# Swapping residues in a nanobody against a DUF3455 domain-containing protein

Target, a DUF3455 domain-containing protein: MQAHRTWSLGLVLILLAVQQQSALPEDFPGMAVPENSAIVLAVAADGVQIYESKPNPSGGMQWSLKAPEAELKSASGDVLGRHTAGPSWILNDGSAIVGSLPPLKNVAAPGSISWLLLAVKAKSGSGTLDKVDYVMRVATDGGLAPADLPTAEGETVKVKYHAIYIFLRKF

Starting nanobody, numbered sequentially along the chain: QVQLQESGGGLVQAGGSLRLSCAASGSKTEIHFYGWYRQAPGKQRELVAVIFIPVALYADSVKGRFTISRDNAKNTVYLQMDSLRPEDTAVYYCNAEGGGTGEIDYWGQGTQVTVSS

A model of the two together, with the target as the first chain:
């Protein structure tokens, strides 16, 4: 009876490993932090990747990323801003940035949209994002285009995703 | 208000190991983000490692040699430094987010690491 009510040591170890979620180095995609930088802000993002159907150059239709739409939240869950087309990040303090494409780094993440490092190409407003030079997207979940291809041009689909965005400034 | 205290620095031979600790006190909310930075004499401070649930990331110069980890029960983050090189000689600083706002605004006093050849 006592052994059946207590979590097995294995379950406790699994829970501790999951809670830590700090992957050993071999579990990472090949993403690295830029050494000559400092972290300004880190947020969780919940939202969607919006895909639209477009002709595939090799024939038929394909899903093409149109835009993200996500809320940006602090660790405590406070909504700090939003993420949308550009790609852009807009905070409630009035500061906003636009990322440059293509990304400086694009690292495949199994089962989700990739991890990215983007340079900032434009800034507006005033606030926390004023000094940000890079944005990283990491710890992604979901957001991949549907496996079922679209049949007609102009169809849209919203696919849920989660990510962590890390905003960095150059030293 | 959060206070960060680093410990574990010192003098070590090249190829050796050290473990740095950063203990956080005074936080009203769980701290979700910690970073380690280092600054060698005459150089700019540089980012070494970050841990932010569920992610740990490293600078290229330390990948495979350094490991960041945390102990939530002790509100402490660690930097295990293995295969140390003279180029790792620096003051190491811990930082953390303040109050769950997502902004990174608390810094420790620093701990010296010296790696002799």

All structures and binding effects described here were computed, not measured.

## V55T+E97M

This pair was predicted to improve affinity over the starting nanobody. In the binder's CDR2, Val55 had rested against target Trp115 and Ala139, and the more polar Thr55 kept only Trp115. In CDR3, Glu97 had grazed target Ala75, whereas Met97 lay against target Ile39, a hydrophobic partner suited to methionine. The binder's framework also rearranged its hydrogen bonds along target residues 35–37. Neither swap was tested alone, and both entered the current lead.

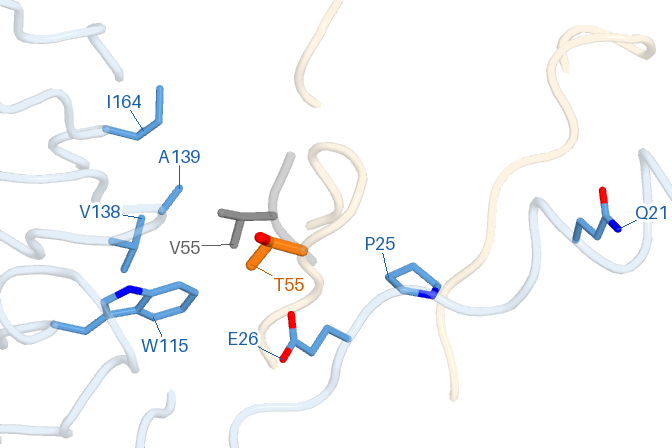
V55T near target Trp115, Val138 and Ala139, with the old side chain gray, the new one orange and target residues blue. Here and below, any dashes link polar atoms that lie close in one sampled model; some don't hold up in repeat predictions, and the text doesn't count them.

## P54V+A56I

This variant was expected to bind far more weakly than the current lead. Binder Pro54 and Ala56, both in CDR2, had each formed a backbone hydrogen bond with target Glu26. Both bonds disappeared, leaving Val54 brushing target Ser22 and Ile56 leaning on Glu26. Two branched side chains may have distorted the loop, and the pair was dropped.

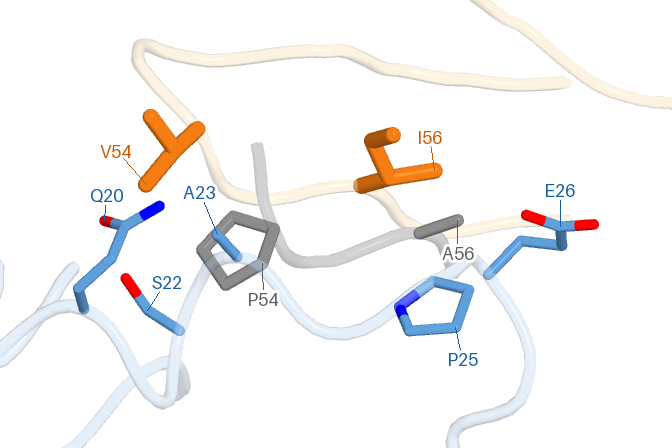
P54V+A56I beside target Ser22, Pro25 and Glu26.

## P54R

The predicted affinity conferred by P54R exceeded that of the current lead. Binder Arg54 kept the backbone bond to target Glu26 and added contacts with Ser22 and Ala23. The pose shifted, bringing binder Phe33 against target Ile39 and Leu41, and binder Phe52 against target Ala42. It also relieved a like-charge pairing of binder Glu46 with target Glu35. Arginine formed no salt bridge, so its reach and the repacking may have mattered more than its charge. The swap was carried forward.

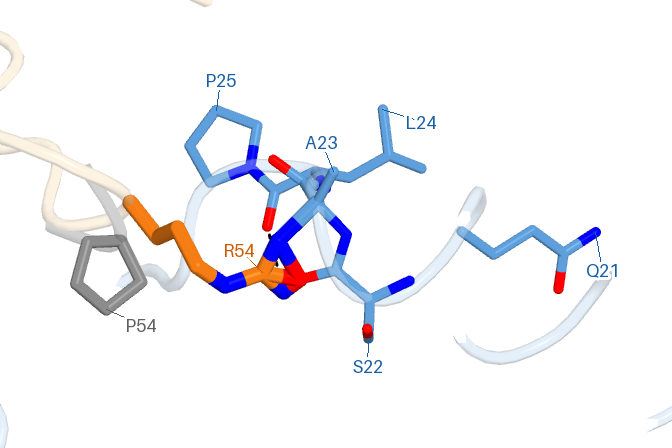
P54R near target Ser22 and Ala23, with the old binder laid onto the new pose.

## A56I+G100N

With these swaps adopted, the target was predicted to be held more weakly than by the current lead. Binder Ile56 touched target Pro25 but again lacked alanine's backbone bond to Glu26. In CDR3, Asn100 met target Leu80 more fully than glycine had, while binder Glu103 came near the like-charged target Asp93. Either the lost bond or the repulsion could have contributed, and neither swap was kept.

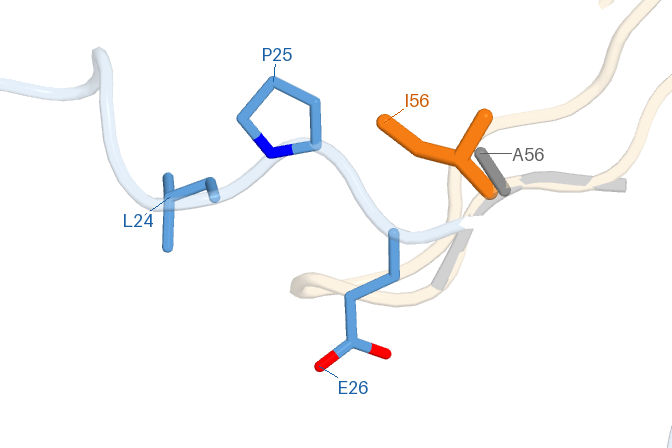
A56I beside target Leu24, Pro25 and Glu26.

## L57I

L57I left computed affinity about as it was. Leu57, in the binder's CDR2, sat on a hydrophobic patch of target strand residues: Met136, Val138 and Ile166. Isoleucine, similar in size and chemistry, preserved those contacts. It also reached target Phe28, Ala32 and Val33 without evident benefit, so leucine stayed.

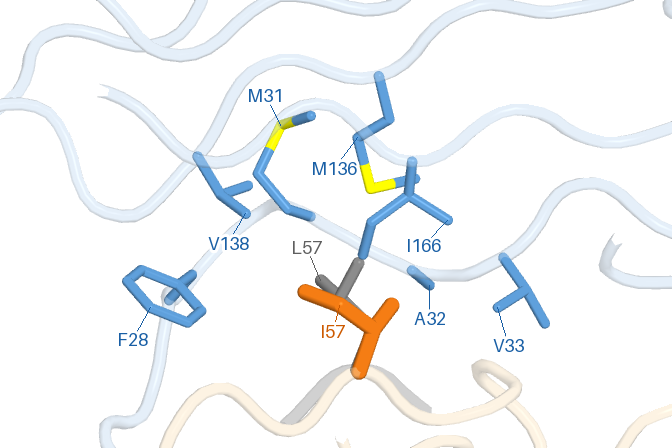
L57I among target Phe28, Val33, Met136, Val138 and Ile166.

## V50Q+I51M

Much weaker binding than the current lead's was expected of this variant. In the binder's CDR2, Val50 had contacted target Ile39, and Ile51 target Pro25. The variant could not be placed reliably and was discarded. A polar glutamine may suit Ile39 poorly, but its effect could not be separated from methionine's.

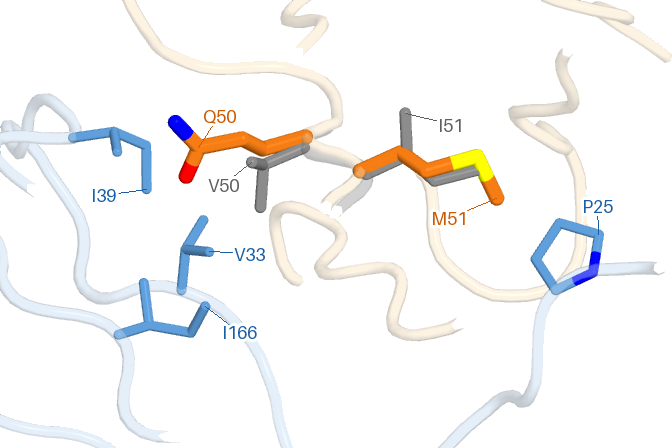
V50Q+I51M laid onto the earlier design's pose, near target Pro25 and Ile39.

## Y58D

The modelled affinity with Y58D trailed far behind that of the current lead. Tyr58, in the binder's CDR2, had paired backbone to backbone with target Val33. Asp58 paired with target Ile39 instead, in a different pose. Side chains influence backbone shape, and aspartate's low preference for extended strands may have unsettled the original pairing. Tyrosine stayed.

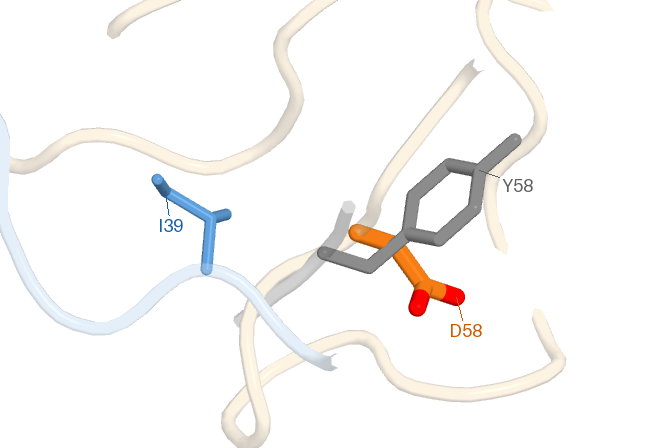
Y58D beside target Ile39, with the old binder laid onto the new pose.

## L57H

Adopting L57H was predicted to loosen the hold on the target greatly. Where binder Leu57 had covered target Met136, Val138 and Ile166, histidine yielded no trustworthy arrangement of the complex. Its polar ring probably matched this greasy patch poorly, and the current lead stood.

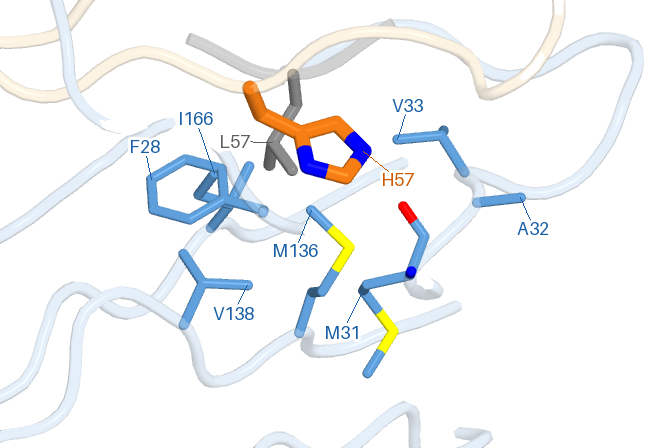
L57H near target Met136, Val138 and Ile166.

## T101S

T101S left predicted affinity essentially unchanged. Threonine and serine at this binder CDR3 position both only skimmed target Leu41, Leu80 and Thr128, so the methyl group that distinguishes them apparently contributed little. The current lead kept Thr101.

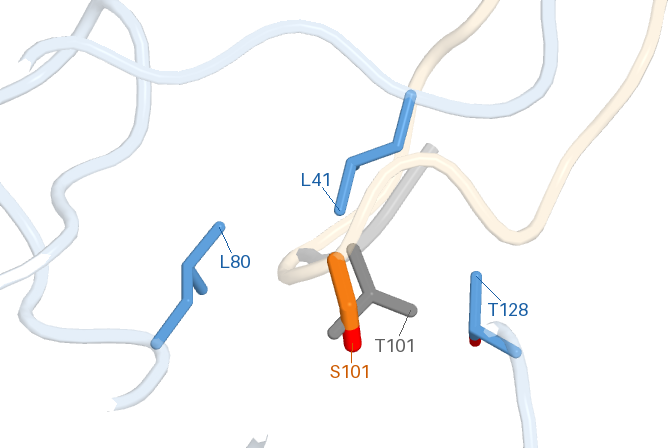
T101S near target Leu41, Leu80 and Thr128.

## L57W+Y58V

This variant was expected to bind far less well than the current lead. It altered both the binder side chain covering target Met136, Val138 and Ile166 and the residue bonded to target Val33, and no dependable pose emerged. Tryptophan may have been too bulky for the patch, though valine could have shared the blame. Both were dropped.

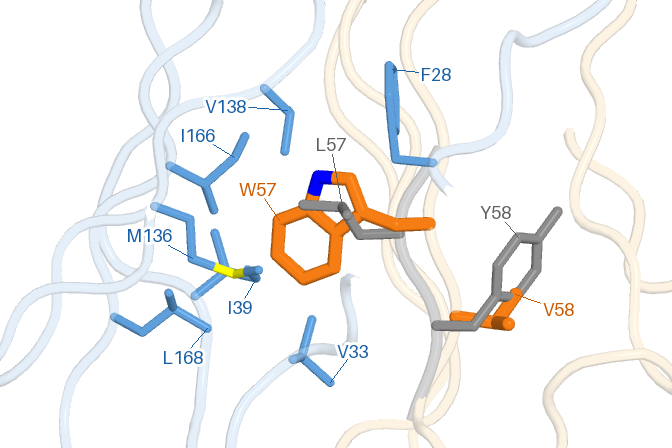
L57W+Y58V laid onto the earlier design's pose, near target Val33, Met136 and Ile166.

## Y58E+T101V

The computed affinity conferred by this pair roughly equalled that of the current lead. Binder Glu58 retained the backbone bond to target Val33, suggesting that charge alone did not explain the Y58D result. Binder Val101 settled against target Leu80, Leu91 and Asp93, but CDR2 lost contacts with target Pro25, Glu26 and Phe28. Gains and losses may have cancelled, and the pair was not adopted.

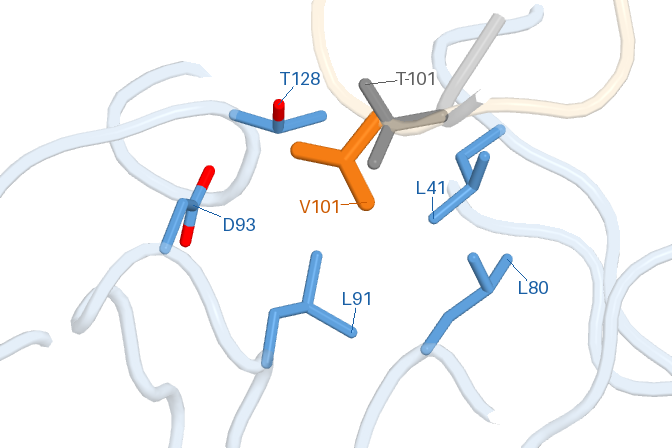
T101V near target Leu80, Leu91 and Asp93.

## G99L+G100P

With this pair, the target was predicted to be held more tightly than by the current lead. Direct contacts explained little: binder Leu99 only brushed target Ser74, Ala75 and Ser76, where glycine had made no lasting contact, and Pro100 gave up a faint touch on target Leu80. However, His32 in the binder's CDR1 now lay against target Ala75 and hydrogen-bonded to its backbone. Replacing two flexible glycines may have steadied CDR3 and helped position the neighboring loop. Both swaps were carried forward.

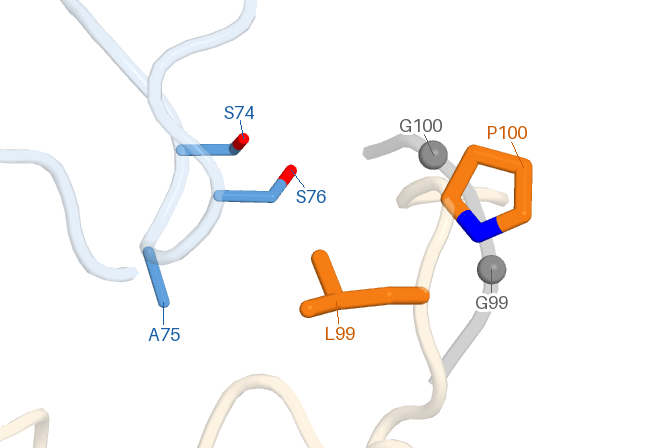
G99L+G100P beside target Ser74, Ala75 and Ser76.

## L57A+Y58R

These swaps sharply weakened predicted affinity relative to the current lead. Binder Ala57 scarcely reached target Val33 and Ile166, and lost leucine's contacts with Met136 and Val138. Arg58 kept the backbone bond to Val33, but binder His32 and Lys63 each lost a hydrogen bond. Uncovering the hydrophobic patch was a plausible cause, though not an isolated one. The pair was discarded.

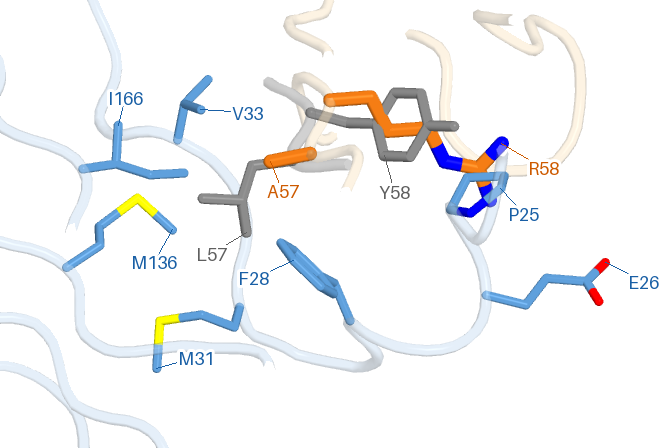
L57A+Y58R near target Val33, Met136 and Ile166.

## F33R+L99I

This variant was expected to show much weaker binding than the current lead. Phe33, in the binder's CDR1, had covered target Ile39 and Leu41, while binder Leu99 had only grazed target residues 74–76. The variant's placement was too uncertain to interpret. Putting a charge against hydrophobic strand residues seemed the likelier problem, but the swaps came together and neither was kept.

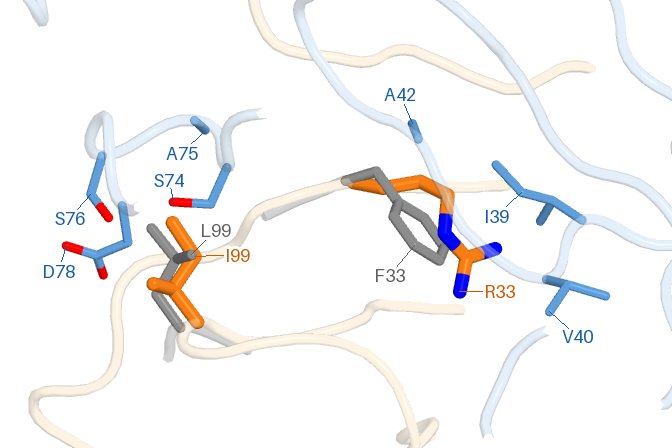
F33R+L99I laid onto the earlier design's pose, near target Ile39, Ala42 and Ala75.

## L57F+L99M

The predicted affinity of this pair fell far short of the current lead's. Binder Phe57 still met target Met136, Val138 and Ile166, and added Phe28. Met99 lost leucine's light touch on target residues 74–76, and binder Leu47 left target Ala38. These modest changes did not explain so large a drop. Both leucines were retained.

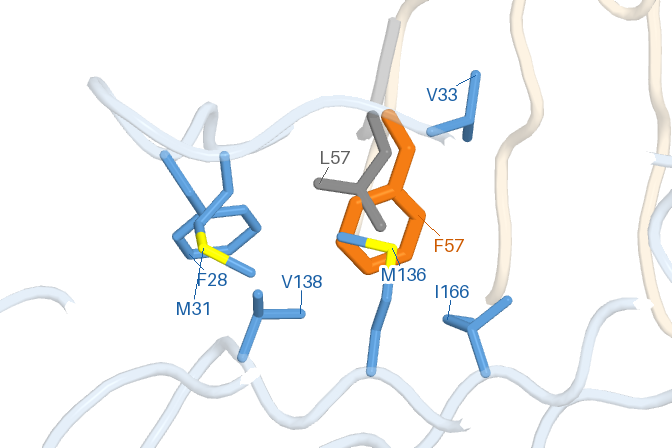
L57F among target Phe28, Met136, Val138 and Ile166.

## Y58G+T101D

Had these swaps been adopted, the modelled hold on the target would have been far weaker than the current lead's. Binder Gly58 kept the bond to target Val33, while Asp101 traded faint contacts with target Ser74 and Leu80 for one with Thr128. The pose shifted, breaking the bonds from binder His32 to target Ala42 and from binder Arg54 to target Glu26. Glycine's flexibility or the new charge may have been responsible.

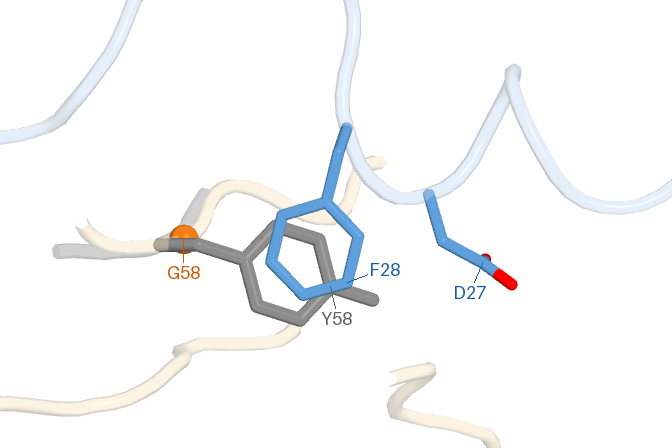
Y58G near target Asp27 and Phe28.

## The resulting design

The best design combined P54R+V55T+E97M+G99L+G100P. It had a confidently modelled interface and was predicted to bind far better than the starting nanobody.

Final sequence: QVQLQESGGGLVQAGGSLRLSCAASGSKTEIHFYGWYRQAPGKQRELVAVIFIRTALYADSVKGRFTISRDNAKNTVYLQMDSLRPEDTAVYYCNAMGLPTGEIDYWGQGTQVTVSS

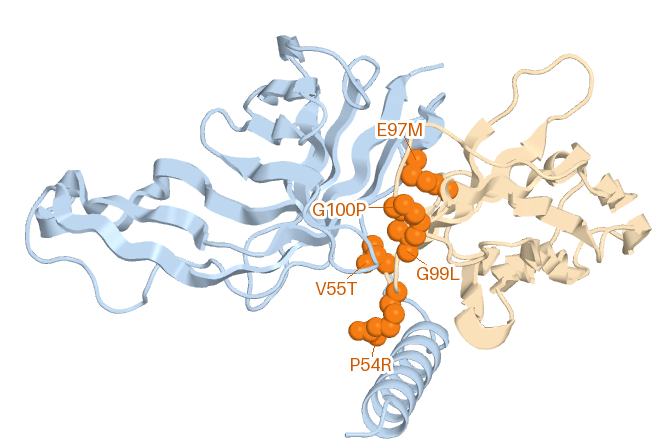
The whole final complex, with the target pale blue, the binder pale orange and side chains that differ from the start as orange spheres.

## What this target wants from a binder

The predictions favored hydrophobic cover over the target's strands: binder Phe33 and Val50 on Ile39, binder Phe52 on Ala42 through Ala44 and Ile164, and binder Leu57 on Met136, Val138 and Ile166. Position 57 did best with leucine or isoleucine.

They also favored hydrogen bonds to the target's backbone, from binder His32 to Ala42 and Ala75, Tyr37 to Ile39, Arg54 to Glu26, and Tyr58 to Val33. Arginine outperformed proline at binder position 54, and the Leu99–Pro100 pair outperformed two glycines despite little direct contact.

The clearest binder residues to avoid were histidine at 57 and aspartate at 58. On the less direct evidence of paired swaps, the predictions also disfavored alanine or large aromatics at 57, isoleucine at 56, and polar or charged side chains at 33 and 50.